The target was the phage tail assembly chaperone of *Ligilactobacillus acidipiscis*.

Target sequence: MKIKVEQFKKTPFEVKASNKNVTAAYELQLNFAKVSQKMEQEDIDPMDIMQLNLDTTNHVIQFVCDILKLNDKQKDILEDMETQETTELATRISMRLMGMSEAEIASANEDKNGEEESPKK

Starting nanobody, numbered sequentially along its chain: QVKLEESGGGSVQTGGSLRLTCAASGRTISGFPMGWFRQAPGKEREFVSGINPKGSITGYADSVKGRFTISRDNAKNTVDLQMNSLKPEDTAIYYCAAVGVEKLGGRPTYLNYWGQGTQVTVSS

The two are predicted to dock like this:
Amino acid sequence: MKIKVEQFKKTPFEVKASNKNVTAAYELQLNFAKVSQKMEQEDIDPMDIMQLNLDTTNHVIQFVCDILKLNDKQKDILEDMETQETTELATRISMRLMGMSEAEIASANEDKNGEEESPKK
Amino acid sequence: QVKLEESGGGSVQTGGSLRLTCAASGRTISGFPMGWFRQAPGKEREFVSGINPKGSITGYADSVKGRFTISRDNAKNTVDLQMNSLKPEDTAIYYCAAVGVEKLGGRPTYLNYWGQGTQVTVSS
């Protein structure tokens, strides 16, 4: 499949929907589900959730590097990206590997239950 | 879009005190667990302190217990770290972090925010 990430280069990345890459996408989503499950606890242990957040941040970075086979220059660009921007990229790549189209991903992001930027006061 | 900005860093002598503030903009952080991490040169980023959304539960790394106090003010959209009895070993860049989950199309979406960091230097 072709995945366009203009932060790294103008041409699309060629990404194979191999068993390895699809498994990596499901493992990333499982990690996100673990965060979600802990966030539903009434007495969130802040040490536990913050350590999971650091581990998940590192997992996201490694996932993008591995799937896109980034070279050293592209890894430097990734290190300068905002963390949420990298997480959104990893989410999009994982959803593509799990069989969603770019149009389906864009439609899901516009759902009312999703993030909405509120006016400031 | 959420931005986290740390302030209050600087240079102090051993035994001194500093207060770090993490200010959030773009969205209220009242529903987010928050934390402080630090990274010394050549070392991995490590947990320092964390606080739950209500501020009723706090956690500390063993190396800072009894010296550091985390607090939050959800009305001001801030999280503070009071650092007392500072040691040279506390010298690092200190990062504020927030974690959350939001459902987009019924799917949990990981929300992950980190500040740019503020330098703390403790001289002997």
């Amino acid at each position: 499949m072709k995945i366009k990430v203009e932060q790294f280069k103008k041409t699309p990345f060629e990404v194979k929907a191999s068993n390895k890459n699809v498994t990596a996408a499901y493992e990333l989503q499982l990690n996100f589900a673990k965060v979600s499950q802990k966030m539903e606890q009434e007495d969130i242990d802040p040490m536990d959730i913050m350590q999971l957040n650091l581990d998940t941040t590192n997992h996201v970075i490694q996932f993008v590097c591995d799937i896109l086979k980034l070279n050293d220059k592209q890894k430097d660009i990734l290190e300068d990206m905002e963390t949420q921007e990298t997480t959104e990229l990893a989410t999009r790549i994982s959803m593509r590997l799990m069989g969603m189209s770019e149009a389906e991903i864009a439609s899901a992001n516009e759902d009312k239950n999703g993030e909405e930027e509120s006016p400031k006061k | 879009q959420v931005k986290l900005e740390e302030s209050g860093g600087g240079s102090v002598q051993t035994g001194g005190s500093l207060r770090l503030t993490c200010a959030a903009s773009g969205r209220t952080i009242s529903g987010f667990p928050m934390g402080w991490f630090r990274q010394a040169p050549g070392k991995e980023r490590e947990f320092v302190s964390g606080i739950n959304p209500k501020g009723s539960i706090t956690g500390y790394a063993d190396s800072v217990k009894g010296r550091f106090t985390i607090s939050r003010d959800n009305a001001k959209n801030t999280v503070d770290l009071q650092m007392n009895s500072l040691k040279p070993e506390d010298t690092a860049i200190y990062y504020c972090a927030a974690v959350g989950v939001e459902k987009l199309g019924g799917r949990p979406t990981y929300l992950n925010y980190w500040g740019q960091g503020t330098q703390v230097t403790v001289s002997s």

All structures and effects described here were computed, with each outcome resting on a predicted interface rather than a measurement.

## Trial 1: positions 33 and 110

The binder mutations p.Pro33Ser/p.Tyr110Leu were predicted to impair binding. In CDR1, serine kept proline's contact with target Met39 but lost Ile49. In CDR3, leucine still lay against target Phe32, Val35, Thr56 and Thr87, but exchanged tyrosine's hydrogen bonds to Asn53 for a backbone bond to Gln84. Either loss could have mattered, and the starting design remained the running best.

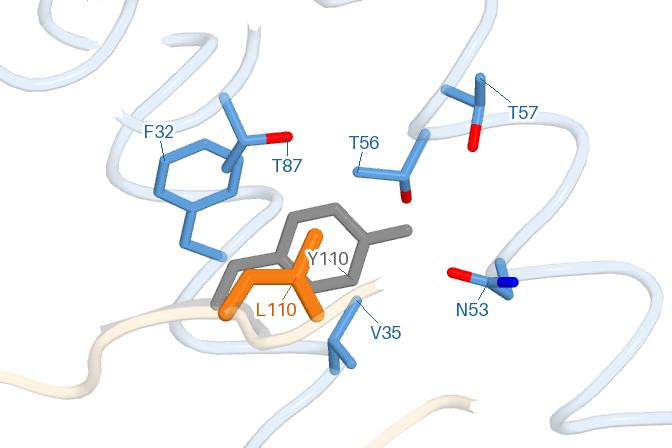
p.Tyr110Leu, with the old side chain gray, the new one orange, and target residues including Phe32 and Asn53 blue. These views use one predicted model apiece and draw its polar contacts as dashes; only those that persist from model to model count as bonds in the text.

## Trial 2: positions 50 and 99

With p.Gly50Tyr/p.Val99Ser, the design ranked far worse and had no reliable pose. Binder Val99 had rested on target Ile49, Met50 and Asn53, a largely nonpolar patch ill suited to serine. In CDR2, tyrosine may have crowded the spot where glycine had grazed target Pro46.

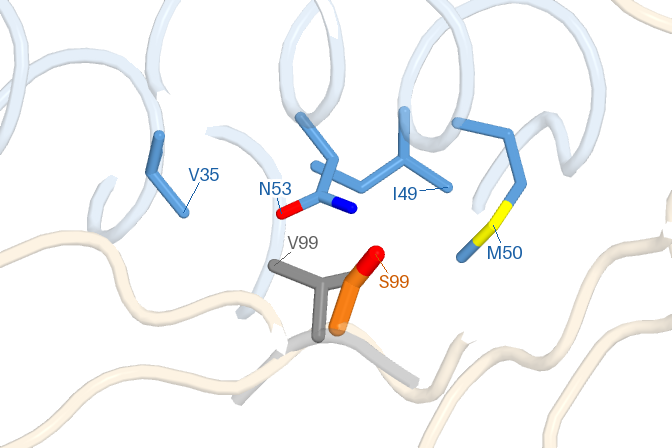
p.Val99Ser, overlaid on the earlier pose, near target Ile49, Met50 and Asn53.

## Trial 3: positions 27 and 110

The pair p.Arg27Ile/p.Tyr110Trp was expected to reduce affinity. Neither residue at CDR1 position 27 touched the target consistently. Tryptophan reached further, to target Thr57 and Val60, and bonded to the Asn53 side chain, but lost the bond to its backbone. Broader packing apparently did not guarantee a better fit.

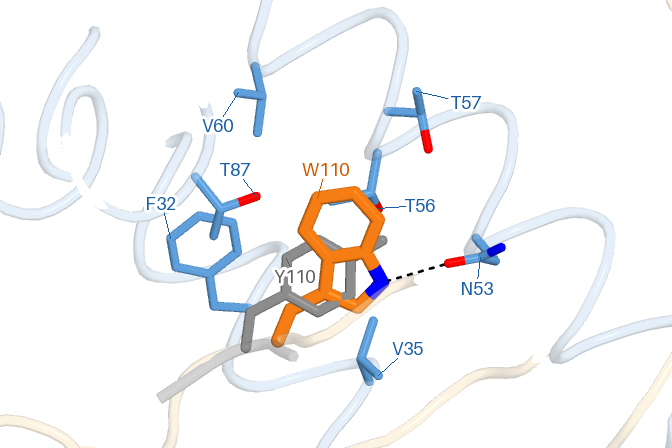
p.Tyr110Trp among target Phe32, Asn53, Thr57 and Val60.

## Trial 4: positions 35 and 58

A large predicted loss of binding followed p.Gly35Leu/p.Thr58Asp, and the binder could not be placed with confidence. Its Gly35 had only brushed target Met50, and its Thr58 target Pro46. Leucine may have lacked room, or aspartate's charge may have suited the nonpolar surface poorly.

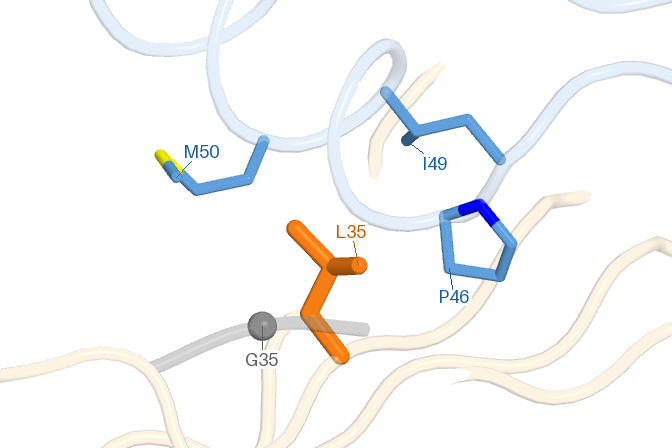
p.Gly35Leu beside target Pro46, Ile49 and Met50.

## Trial 5: positions 27 and 108

The p.Arg27His/p.Pro108Leu variant ranked worse. Position 27 again made no stable contact. In CDR3, leucine added target Phe32 and Ala33 to proline's contact with Ser36, but binder Val101 lost target Met39. Proline's rigid ring may have helped hold the loop in shape.

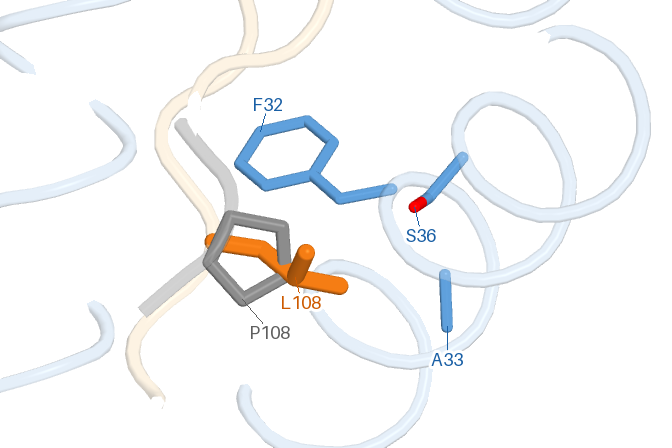
p.Pro108Leu with target Phe32, Ala33 and Ser36.

## Trial 6: positions 34 and 57

Together, p.Met34Trp/p.Ile57Thr were predicted to improve binding, and the variant became the running best. In CDR2, isoleucine had packed against target Asp43 and Pro46. Threonine kept the Pro46 contact and formed a hydrogen bond to Asp43, plausibly a better match for a carboxylate. Position 34 only skimmed target Met50 before and after, while framework Trp114 gained packing against target Thr57. Neither mutation was tested alone.

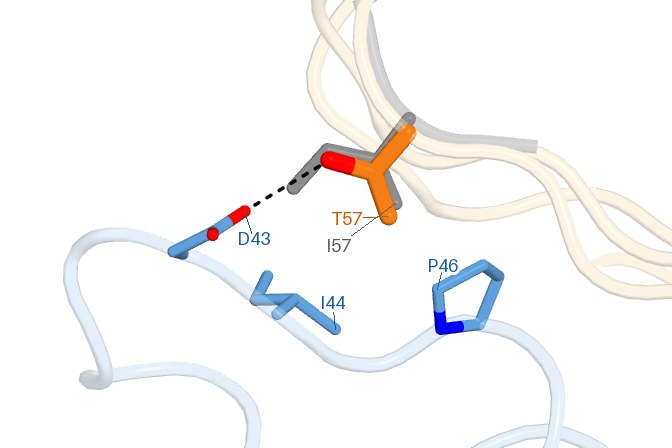
p.Ile57Thr beside target Asp43, Ile44 and Pro46.

## Trial 7: positions 35 and 110

The combination p.Gly35Leu/p.Tyr110Phe ranked far worse than the new running best. Leucine reached target Ile49, but the pose shifted and, despite new contacts elsewhere, framework Phe37 left target Met50 and Leu54. Phenylalanine, lacking tyrosine's hydroxyl, lost the hydrogen bond to target Asn53, as well as the Thr87 contact.

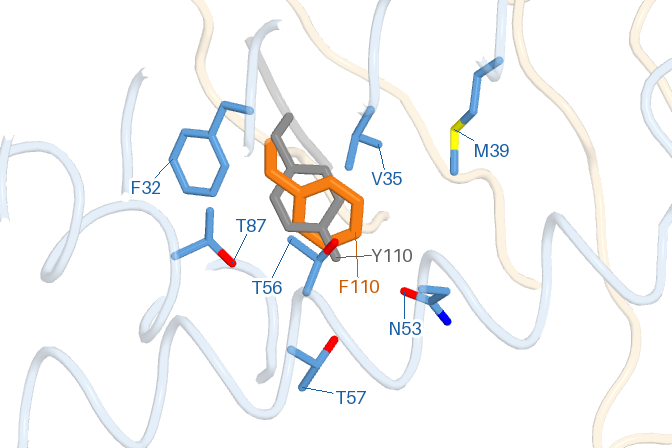
p.Tyr110Phe with target Phe32, Val35, Asn53 and Thr87.

## Trial 8: positions 57 and 108

Affinity was expected to fall sharply with p.Thr57Asp/p.Pro108Ile, which gave no dependable pose. Aspartate put a negative charge where binder Thr57 had bonded to the negative target Asp43, probably causing repulsion. Isoleucine removed the backbone constraint of a proline that had lightly touched target Ser36.

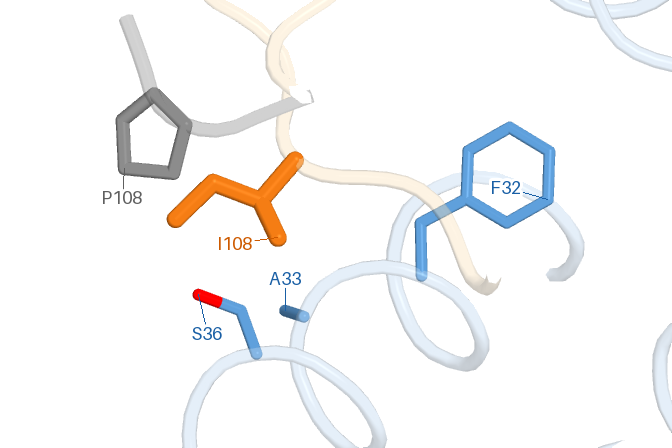
p.Pro108Ile, overlaid on the earlier pose, near target Phe32, Ala33 and Ser36.

## Trial 9: positions 35 and 110

The mutations p.Gly35Lys/p.Tyr110Met were predicted to impair binding severely, and the pose became uncertain. Lysine brought bulk and charge to the glycine site near target Met50. Flexible methionine offered neither tyrosine's ring against target Phe32 nor its hydroxyl for Asn53.

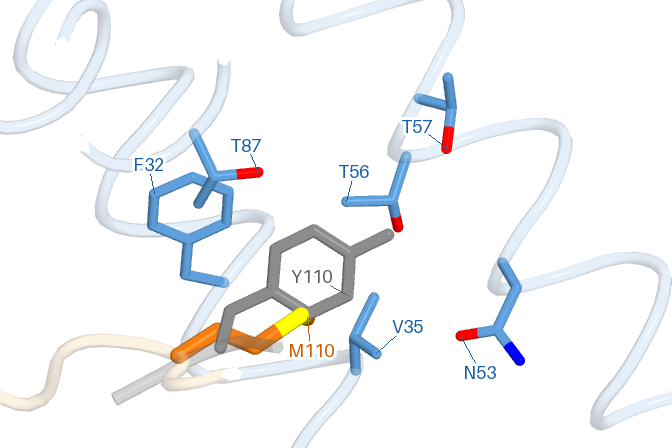
p.Tyr110Met amid target Phe32, Val35, Asn53 and Thr56.

## Trial 10: positions 105 and 110

The design carrying p.Gly105Phe/p.Tyr110Phe ranked far worse. In CDR3, Phe105 exchanged glycine's backbone hydrogen bond with target Asp111 for packing on Thr91, Arg92, Met95, Ile105 and Asn109. Binder Phe110 again lacked the bond to target Asn53. The added packing, including gains elsewhere in the loop, seemingly could not replace the lost hydrogen bonds.

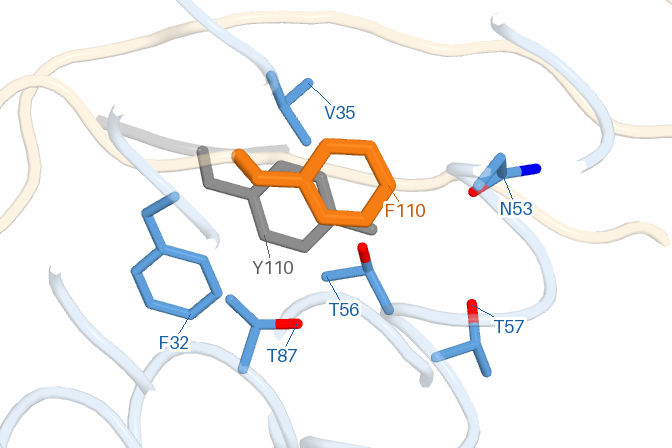
p.Tyr110Phe near target Phe32, Asn53 and Thr56.

## Trial 11: positions 33 and 34

Reduced affinity was expected for p.Pro33Thr/p.Trp34Met. Threonine kept target Met39 and Ile49 and gained Pro46 and Met50, but lost Ile44. The restored Met34 stayed marginal to the interface, and binder Trp114 lost its packing on target Thr57. As with serine earlier, removing proline may have loosened CDR1.

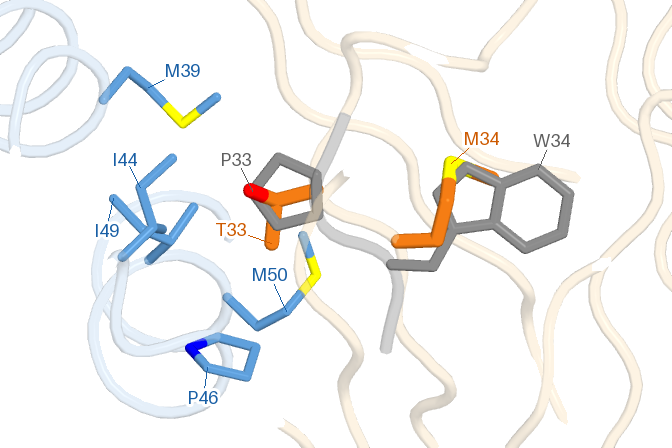
p.Pro33Thr/p.Trp34Met with target Met39, Ile44, Ile49 and Met50.

## Trial 12: positions 103 and 112

Introducing p.Lys103Phe/p.Asn112Met made the design rank far worse, with no trustworthy placement. In CDR3, Lys103 had made only glancing contact with target Lys112 and Glu116. Binder Asn112, however, had hydrogen-bonded to target Thr57 and Thr87, a role that methionine was poorly equipped to fill.

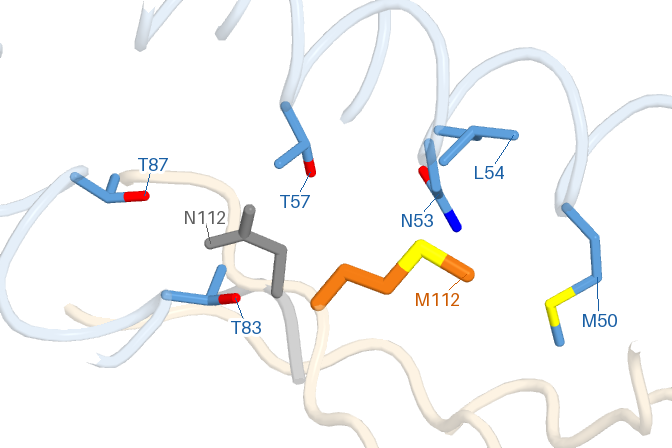
p.Asn112Met near target Asn53, Thr57 and Thr87.

## Trial 13: positions 50 and 101

For p.Gly50Tyr/p.Val101Asn, the prediction was much weaker binding and an unresolved pose. Tyrosine again added bulk near target Pro46. In CDR3, Val101 had sat against target Ser36 and Met39, and a polar amide was probably a poorer partner for that methionine.

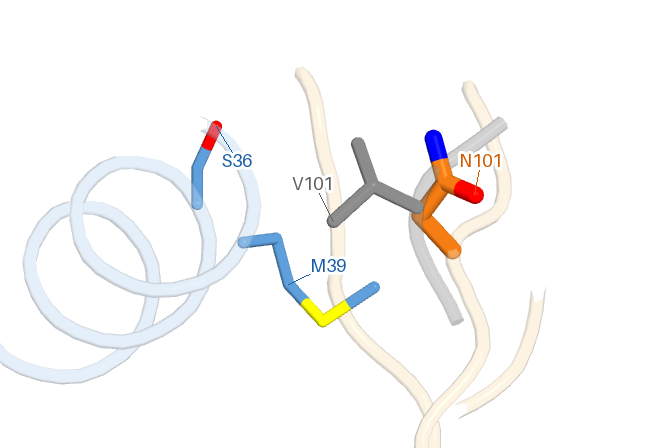
p.Val101Asn, overlaid on the earlier pose, beside target Ser36 and Met39.

## Trial 14: positions 112 and 113

The neighboring mutations p.Asn112Leu/p.Tyr113His ranked far worse and yielded no convincing pose. Leucine had no polar group to continue asparagine's bonds to target Thr57 and Thr87, echoing the methionine variant. Histidine offered a smaller ring where tyrosine had leaned on target Gln84.

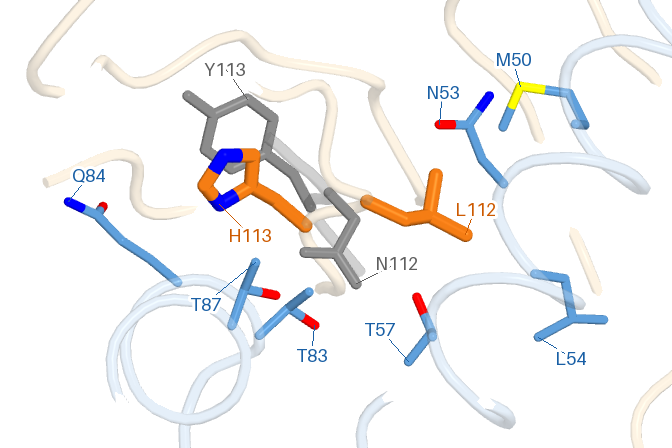
p.Asn112Leu/p.Tyr113His with target Thr57, Gln84 and Thr87.

## Trial 15: positions 99 and 103

A steep drop in affinity was expected from p.Val99Arg/p.Lys103Tyr, again without a settled pose. Arginine placed a long, charged chain where valine had met target Ile49 and Met50. Together with the serine result, this suggested a need for a compact hydrophobe, although the replacement of peripheral Lys103 could also have contributed.

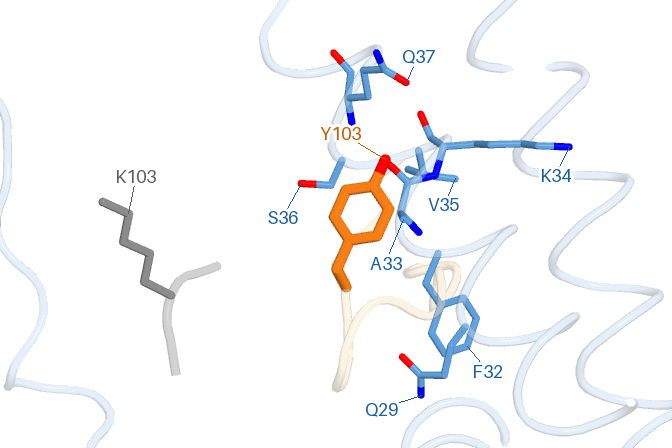
p.Lys103Tyr, overlaid on the earlier pose, near target Ala33, Ser36 and Gln37.

## Trial 16: positions 34 and 109

The variant p.Trp34Met/p.Thr109Ile ranked better and became the running best, retaining binder Thr57. In CDR3, Thr109 had made no lasting contact, whereas isoleucine lightly touched target Thr91 and Met95. The adjacent binder Pro108 gained target Ala33, and position 34 still only grazed target Met50. A nonpolar side chain may have seated the loop better, but these small contact changes did not fully explain the gain.

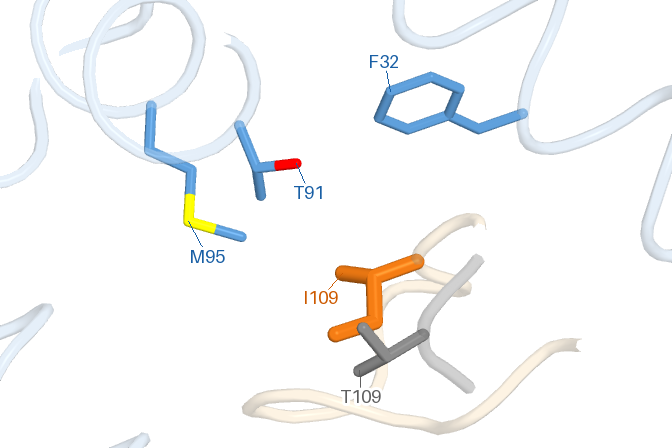
p.Thr109Ile near target Phe32, Thr91 and Met95.

## Trial 17: positions 104 and 107

Predicted binding was essentially unchanged by p.Leu104Arg/p.Arg107Phe, so these CDR3 mutations were not kept. Arg104 formed a salt bridge with target Glu88 and retained Asn109, but gave up leucine's packing on Met95, Ala108 and Lys112. Phe107 settled against target Met95 and Met100, which arginine had merely brushed. Binder Pro108 lost target Ala33 and Ser36, and binder Tyr110 lost target Val60, so gains and losses may have cancelled.

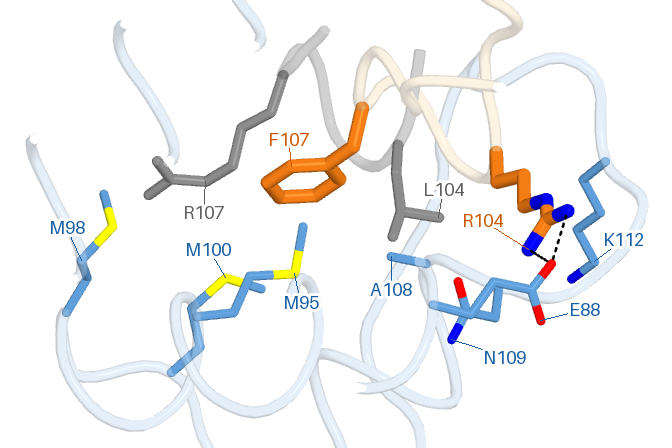
p.Leu104Arg/p.Arg107Phe with target Glu88, Met95, Met100 and Asn109.

## Trial 18: positions 53 and 108

Finally, p.Pro53Arg/p.Pro108Leu was predicted to impair binding greatly. In CDR2, arginine traded proline's packing on target Ile44 for a hydrogen bond to the Met39 backbone. Leu108 again reached target Phe32, and binder Val101 again lost Met39. The pose moved, separating binder Glu102 from its salt bridge partner, target Lys112, and binder Leu104 from target Asn109.

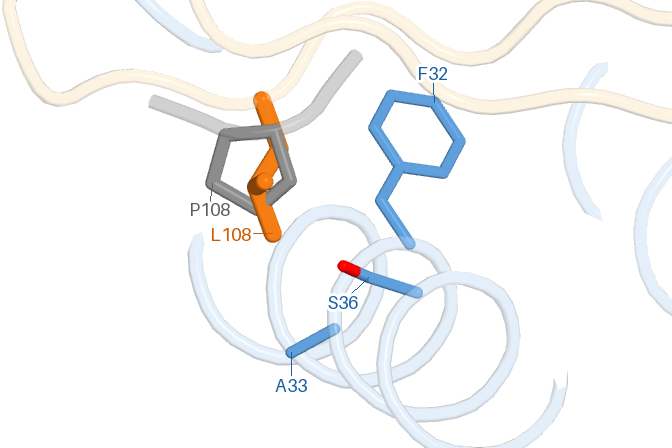
p.Pro108Leu alongside target Phe32, Ala33 and Ser36.

## What the predictions favored

The best design came from trial 16 and carried p.Ile57Thr/p.Thr109Ile, with position 34 back to methionine. It ranked far better than the start and had a confidently predicted interface.

Final sequence: QVKLEESGGGSVQTGGSLRLTCAASGRTISGFPMGWFRQAPGKEREFVSGINPKGSTTGYADSVKGRFTISRDNAKNTVDLQMNSLKPEDTAIYYCAAVGVEKLGGRPIYLNYWGQGTQVTVSS

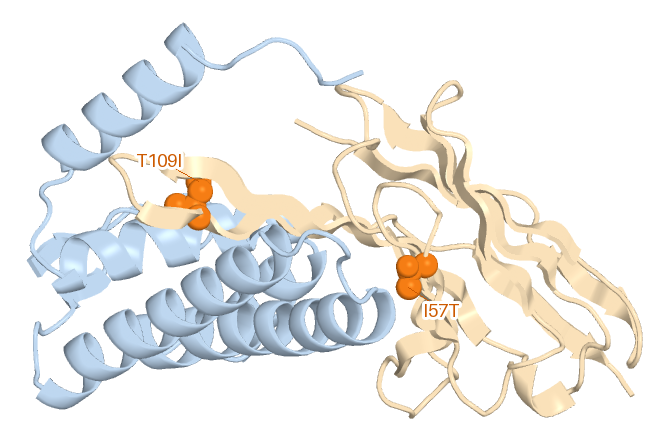
The final complex, with the target pale blue, the binder pale orange, and the side chains from p.Ile57Thr/p.Thr109Ile as orange spheres.

Because mutations came in pairs, individual preferences remained inferences. The predictions favored nonpolar cover for the target's helical surface: binder Pro33, Val99 and Val101 over Met39, Ile49 and Met50, with framework Phe37, Phe47 and Trp114 over Met47, Met50 and Leu54.

They also favored well-placed, neutral polar groups. Binder Tyr110 combined a ring against target Phe32 and Val35 with a hydroxyl for Asn53. Binder Asn112 supplied an amide for target Thr57 and Thr87, and binder Thr57 a hydroxyl for target Asp43. Isoleucine appeared to suit binder position 109, near target Met95.

The changes to avoid, by these predictions, were bulk at binder Gly35 and Gly50, polar or charged replacements for Val99 and Val101, negative charge facing target Asp43, loss of binder prolines 33, 53 and 108, and extra packing gained at the expense of existing hydrogen bonds.